# Tuning a nanobody against a UPF0235 protein

The surface this nanobody covers has two parts: an exposed strand with its flanking loops, and the end of a neighboring helix that carries two tyrosines. It belongs to UPF0235 protein AMJ83_07350, from Bacteria division WOR-3. Every structure and outcome below comes from computer prediction, and none has been measured.

Target sequence: MYLRIRVVPRSKQTEIKELAHNHLRVRVLSPPTDNRANKELVAILARYYNKPESSISIKKGLKSRDKLVEIQD

Starting nanobody: QVQLVETGGGLVQAGGSLRLSCAASGRDVKILIMAWFRQAPGTEREFVALITAHGNTSYADSVKGRFVISRDNDKNMAYLQMNSLKSEDTAIYYCGASALFSARDERTVKMYKYWGQGTQVTVSS

Residues are numbered sequentially along each chain, without an antibody numbering scheme. At the start, the binder's CDR3 loop runs along target residues Gln13 to Lys17, CDR1 touches Glu18, and CDR2 meets the helix end from Arg47 to Asn50. Each mutant is made from, and compared with, the best design so far, called the parent sequence.

## 1. Leu100 to Ile, Phe101 to Arg

Changing Leu100 to Ile and Phe101 to Arg in CDR3 is predicted to diminish binding. In the parent, Leu100 rests against the target's Lys17, while Phe101 lies among Ile16, Ile44, Arg47 and Tyr48 and makes a backbone hydrogen bond with Ile16. The mutant cannot be placed reliably. Arginine plausibly suits this greasy site poorly, especially beside Arg47, though Ile100 may contribute too.

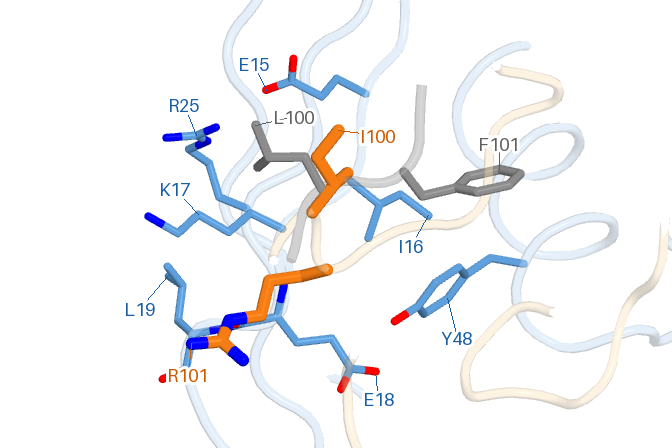
Phe101 to Arg and Leu100 to Ile, overlaid on the parent pose, with old side chains in gray, new ones in orange and target residues, including Ile16, Lys17 and Tyr48, in blue. These views use one predicted model apiece and draw its polar contacts as dashes; the description keeps to bonds found in a majority of the models.

## 2. Asn56 to Val, Ala99 to Gly

Asn56 to Val in CDR2, paired with Ala99 to Gly in CDR3, is predicted to diminish binding sharply. Asn56 hydrogen-bonds to the backbone of the target's Arg47, and Ala99 just grazes the strand. Valine cannot make that side-chain bond and glycine may loosen the loop, but with no dependable model of the complex, the cause stays open.

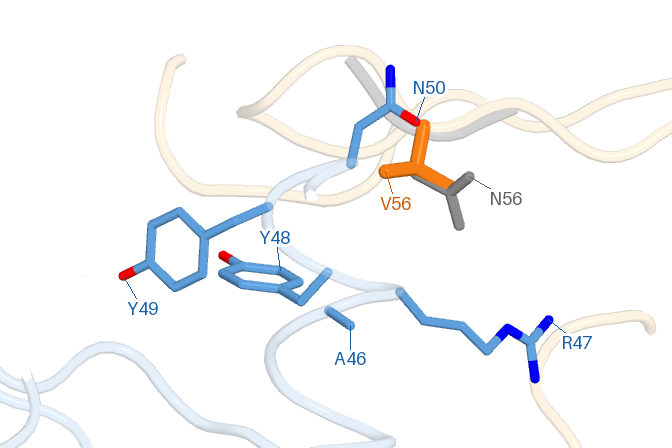
Asn56 to Val, overlaid on the parent pose near target Arg47 and Asn50.

## 3. Ser102 to Val, Asp105 to Arg

With Ser102 to Val and Asp105 to Arg, both in CDR3, predicted binding is essentially unchanged. Val102 trades serine's hydrogen bond to the target's Gln13 for contact with Gln13 and Glu15. Arg105 hydrogen-bonds to Gln13, which aspartate hardly reached. Meanwhile, CDR2 loses a little of its hold on the helix, so gains and losses may cancel. The parent stays.

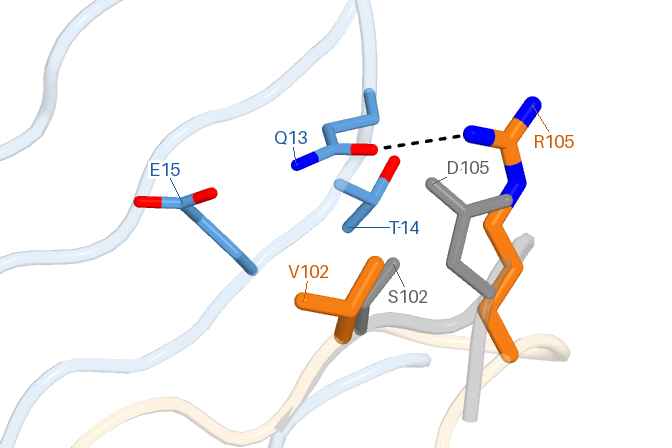
Ser102 to Val and Asp105 to Arg beside target Gln13, Thr14 and Glu15.

## 4. Phe101 to Tyr, Glu106 to Leu

Mutating Phe101 to Tyr and Glu106 to Leu is predicted to diminish binding greatly, and leaves the docking uncertain. Leucine cannot keep the salt bridge between the binder's Glu106 and the target's Arg47, while tyrosine adds a hydroxyl to a ring in largely nonpolar surroundings. Either could be costly.

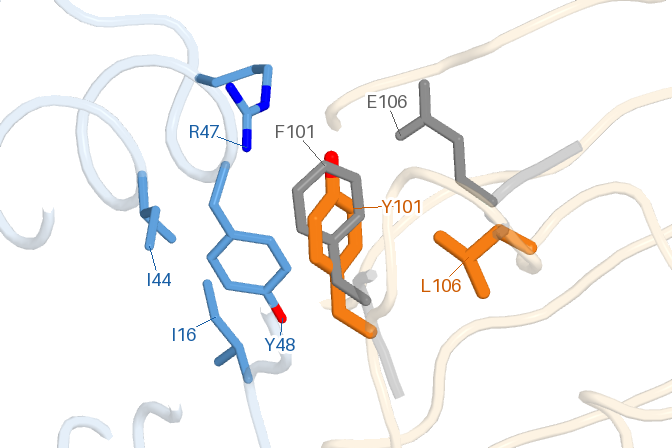
Phe101 to Tyr and Glu106 to Leu with target Ile16, Ile44, Arg47 and Tyr48.

## 5. Thr52 to Tyr, Arg104 to Thr

Thr52 to Tyr in CDR2 and Arg104 to Thr in CDR3 are together predicted to diminish binding markedly. The parent's Thr52 touches the target's Tyr48 and hydrogen-bonds to its backbone, and Arg104 leans on Gln13. No trustworthy arrangement emerges for the mutant. A large ring may not fit where threonine sits.

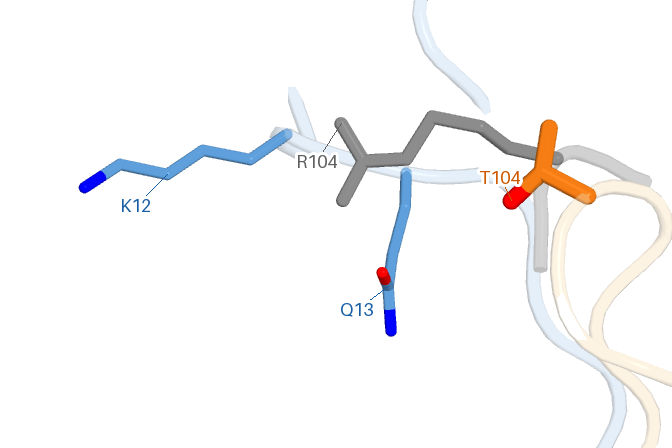
Arg104 to Thr near target Lys12 and Gln13.

## 6. Thr52 to Trp, Asn56 to His

The CDR2 pair Thr52 to Trp and Asn56 to His is predicted to diminish binding severely. Both original residues are small and hydrogen-bond to the target backbone, at Tyr48 and Arg47 respectively. Two rings could crowd the helix end, although the complex is too uncertain to show this.

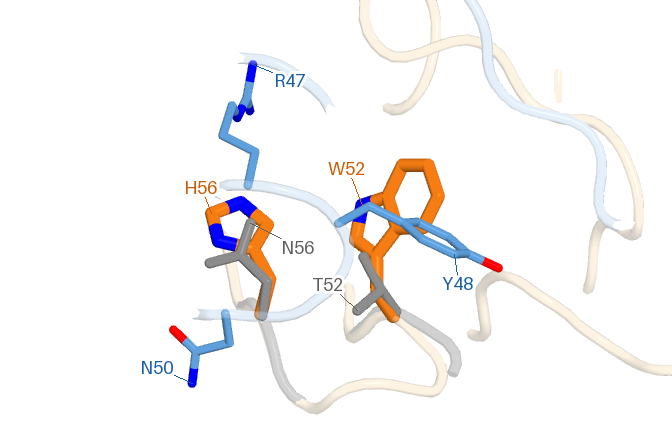
Thr52 to Trp and Asn56 to His, overlaid on the parent pose by target Arg47, Tyr48 and Asn50.

## 7. Ile31 to Tyr, Phe101 to Ile

Combining Ile31 to Tyr in CDR1 with Phe101 to Ile is predicted to diminish binding by a wide margin. Ile31 normally sits against the target's Glu18, and the ring of Phe101 spans strand and helix. The new contacts are unresolved, but a shorter, branched isoleucine may fail to bridge that gap, and Tyr31 may be too bulky.

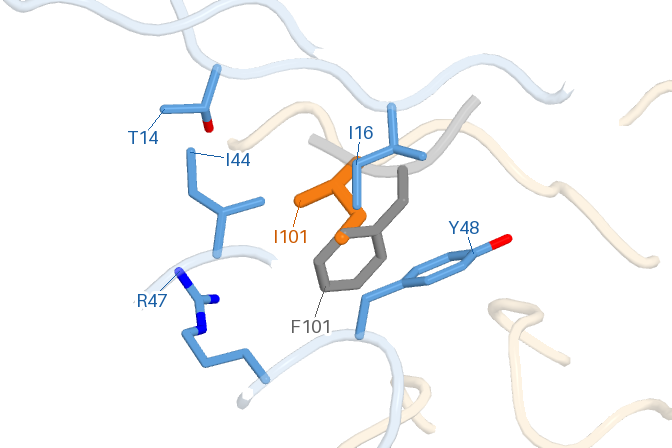
Phe101 to Ile among target Ile16, Ile44, Arg47 and Tyr48.

## 8. His54 to Ala, Ala103 to Glu

His54 to Ala in CDR2, along with Ala103 to Glu in CDR3, is predicted to diminish binding heavily. His54 hydrogen-bonds to the target's Glu18 and nestles against Tyr48 and Tyr49, roles a methyl group cannot fill. Ala103 makes a backbone hydrogen bond with Thr14, and glutamate brings bulk and charge there. The mutant has no settled placement to separate these effects.

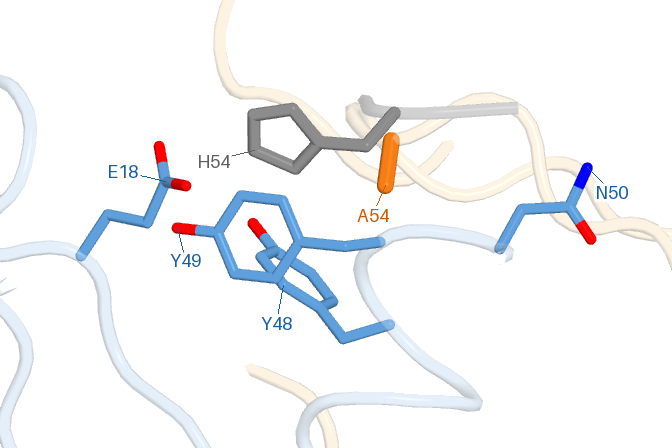
His54 to Ala, overlaid on the parent pose beside target Glu18, Tyr48 and Tyr49.

## 9. Thr52 to Tyr, Asp105 to Ser

Pairing Thr52 to Tyr with Asp105 to Ser is predicted to diminish binding steeply, again without a credible docking. Asp105 only brushes the target's Gln13, so suspicion falls on Thr52 and its close fit against Tyr48. Every mutant with a ring at position 52 has fared badly, though each carries a second mutation.

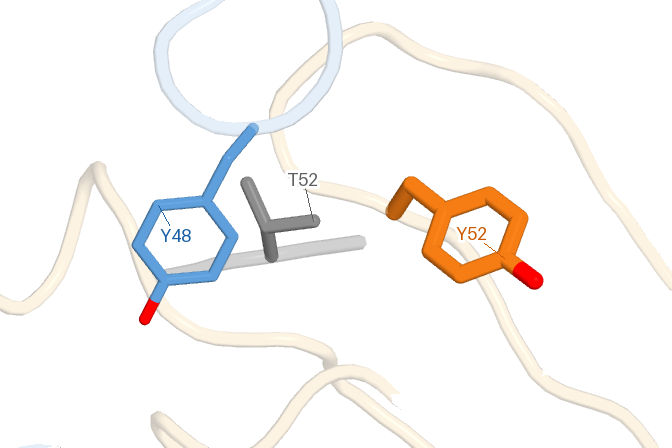
Thr52 to Tyr next to target Tyr48.

## 10. Ala103 to Pro

Ala103 to Pro alone is predicted to boost binding greatly. Proline, which has no backbone NH, gives up the hydrogen bond with the target's Thr14 and touches Ile44 instead. New hydrogen bonds appear elsewhere, from the binder's Ser102 to the Thr14 backbone, Asp105 to Gln13, and Asn56 to Asn50. The rigid ring may hold CDR3 in a shape that fits this surface. This mutant becomes the parent sequence.

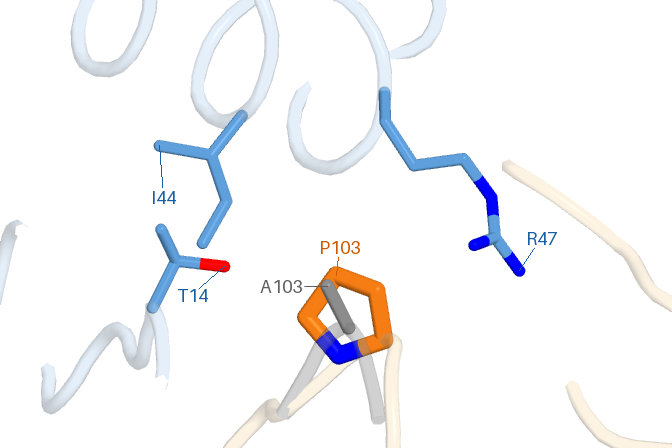
Ala103 to Pro with target Thr14, Ile44 and Arg47.

## 11. Asn56 to Arg, Glu106 to Val

Asn56 to Arg plus Glu106 to Val is predicted to diminish binding strongly. Arg56 scarcely reaches the target's Arg47 and Asn50, both hydrogen-bond partners of asparagine. Val106 loses the salt bridge to Arg47 and makes no lasting contact, and the binder's Phe101 slips off Ile44 and Arg47. Removing a negative charge and adding a positive one near Arg47 is probably unfavorable.

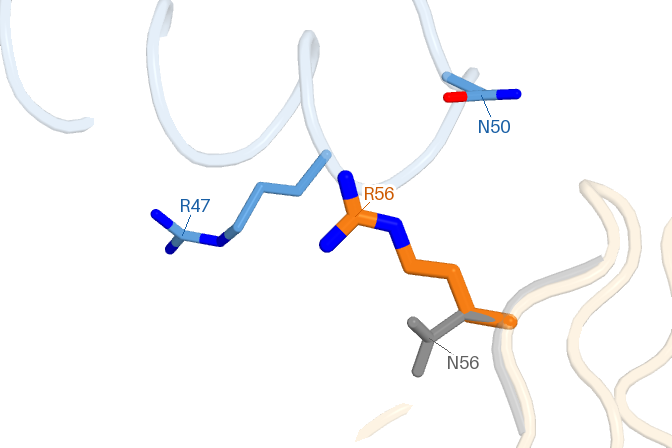
Asn56 to Arg near target Arg47 and Asn50, with the parent overlaid on the new pose.

## 12. Asn56 to Val, Phe101 to Trp

Together, Asn56 to Val and Phe101 to Trp are predicted to boost binding. Val56 exchanges hydrogen bonds for close contact with the target's Tyr49 and Asn50. Trp101 leaves Ile44 but keeps Ile16, Arg47, Tyr48 and the backbone bond. The binder's Ala99 gains a backbone hydrogen bond with Glu18, while Thr52 and Asp105 lose their hydrogen bonds.

The broader ring may seat CDR3 better along the strand, but neither mutation is tested alone. Val56 is evidently acceptable here, so mutant 2 may have suffered from Gly99 or from its different background. Both mutations join the parent sequence.

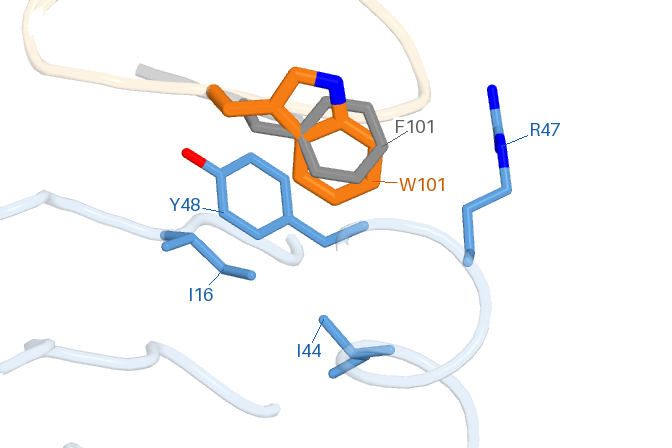
Phe101 to Trp among target Ile16, Ile44, Arg47 and Tyr48.

## 13. Thr52 to Ala, Trp101 to Tyr

Changing Thr52 to Ala and Trp101 to Tyr is predicted to diminish binding substantially. Ala52 still touches the target's Tyr48, and Tyr101 retains Ile16 and Tyr48 but loses Arg47. The binder's His54 also lets go of Glu18, and Val56 of Asn50. Two smaller side chains may support the neighboring contacts less well.

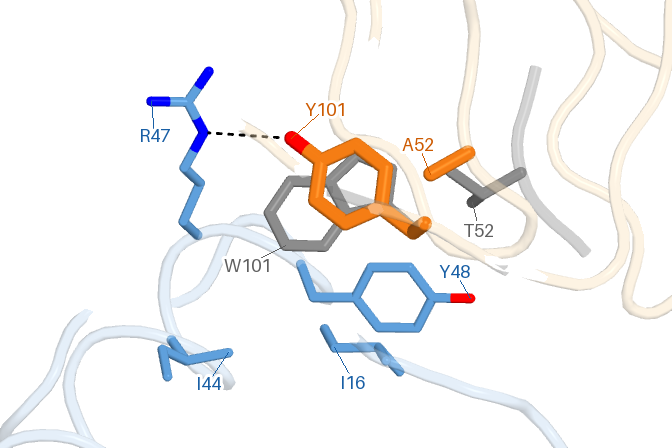
Thr52 to Ala and Trp101 to Tyr with target Ile16, Arg47 and Tyr48.

## 14. Lys30 to Arg

Lys30 to Arg in CDR1 leaves predicted binding about level. Neither side chain makes a persistent contact with the target, and the charge is conserved. The parent keeps its lysine.

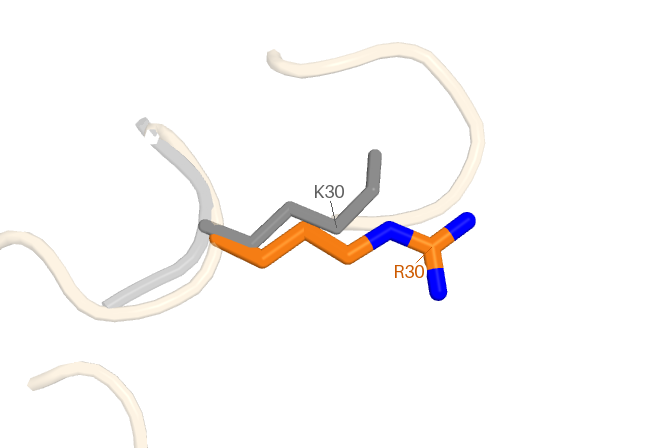
Lys30 to Arg, with no target residue near enough to draw.

## 15. Ala99 to Thr, Ser102 to Ile

The CDR3 mutations Ala99 to Thr and Ser102 to Ile are predicted to boost binding. Thr99 keeps the backbone bond with the target's Glu18, and now both touches and hydrogen-bonds to Lys17. Ile102 gives up serine's bond to the Thr14 backbone and lies against Gln13, while the binder's Ile31 gains contact with Leu19. Both new residues branch at the beta carbon, which favors extended backbones and may help CDR3 follow the strand. The pair is carried forward.

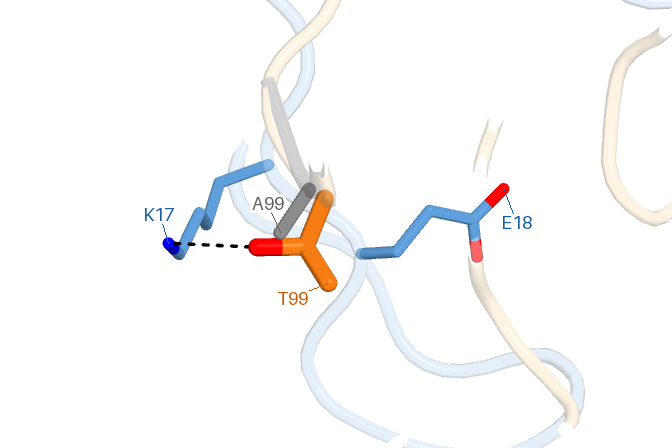
Ala99 to Thr beside target Lys17 and Glu18.

## 16. Lys30 to Arg

On this parent, Lys30 to Arg is predicted to diminish binding sharply. Where lysine stayed clear of the target, Arg30 forms a salt bridge with Glu18 and touches Ala20. However, the binder's Ile31 loses Glu18, Leu19 and Ala20, and new contacts from Leu32 to Ile16 and Ile102 to Glu15 apparently fail to compensate. In mutant 14 the same arginine never engaged the target, so the cost seems to lie in displacing Ile31.

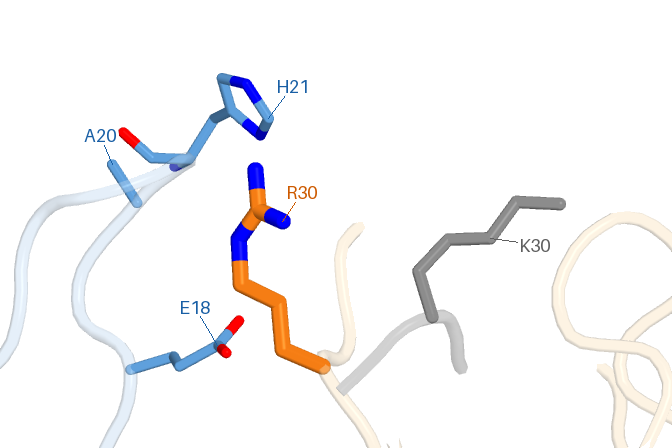
Lys30 to Arg near target Glu18, Ala20 and His21, with the parent overlaid on the new pose.

## 17. Val56 to Lys, Ile102 to Arg

Val56 to Lys with Ile102 to Arg is predicted to diminish binding. Lys56 abandons the target's Tyr49 and Asn50 and only skims Arg47 and Tyr48. Arg102 stays on Gln13 and adds a salt bridge to Glu15, but the binder's Ile31 loses Leu19 and Ala20, and Thr52 loses Tyr48. The new charge pair seems not to repay the lost packing.

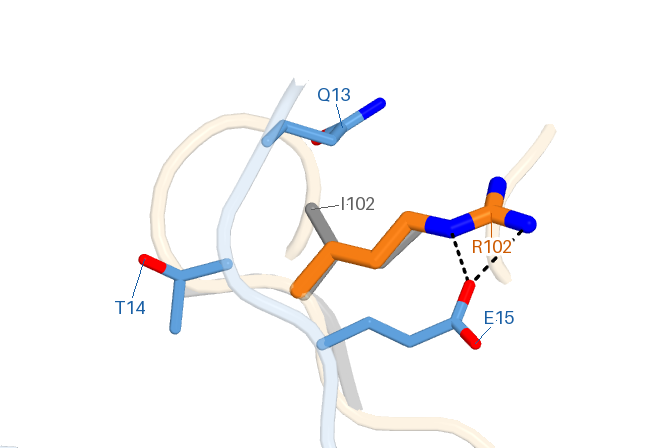
Ile102 to Arg beside target Gln13, Thr14 and Glu15.

## What this target wants

The best design is mutant 15, which carries Val56, Thr99, Trp101, Ile102 and Pro103. Its interface is modelled with confidence, and its predicted binding is far better than the starting nanobody's.

Final sequence: QVQLVETGGGLVQAGGSLRLSCAASGRDVKILIMAWFRQAPGTEREFVALITAHGVTSYADSVKGRFVISRDNDKNMAYLQMNSLKSEDTAIYYCGASTLWIPRDERTVKMYKYWGQGTQVTVSS

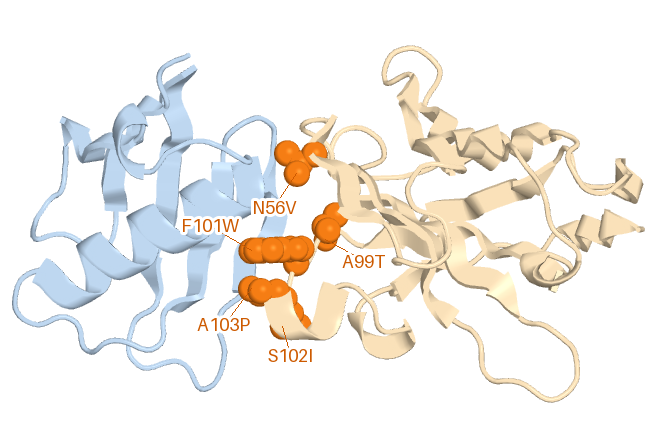
The final complex, with the target in pale blue, the binder in pale orange and side chains that differ from the start as orange spheres.

The predictions favor a CDR3 that pairs with the target's strand, through backbone bonds from position 99 to Glu18 and from 101 to Ile16. Position 101 suits a large aromatic ring, tryptophan or phenylalanine, between Ile16, Arg47 and Tyr48. Around it, threonine at 99 offers Lys17 a hydroxyl, Leu100 covers Glu15 and Lys17, and isoleucine at 102 meets Gln13. Proline at 103, against Thr14, is the one gain traced to a single mutation.

In the other loops, the models favor Ile31 lying across Glu18 to Ala20, and His54 linking Glu18 to the two tyrosines. Compact side chains suit the helix end, with threonine at 52 and valine or asparagine at 56.

The mutations to avoid, mostly on evidence from pairs, are rings at 52, positive charges at 56, tyrosine or nonaromatic residues at 101, and nonpolar replacements for Glu106. Even a new salt bridge is a poor trade in these predictions when it comes with Ile31 lifting off the strand.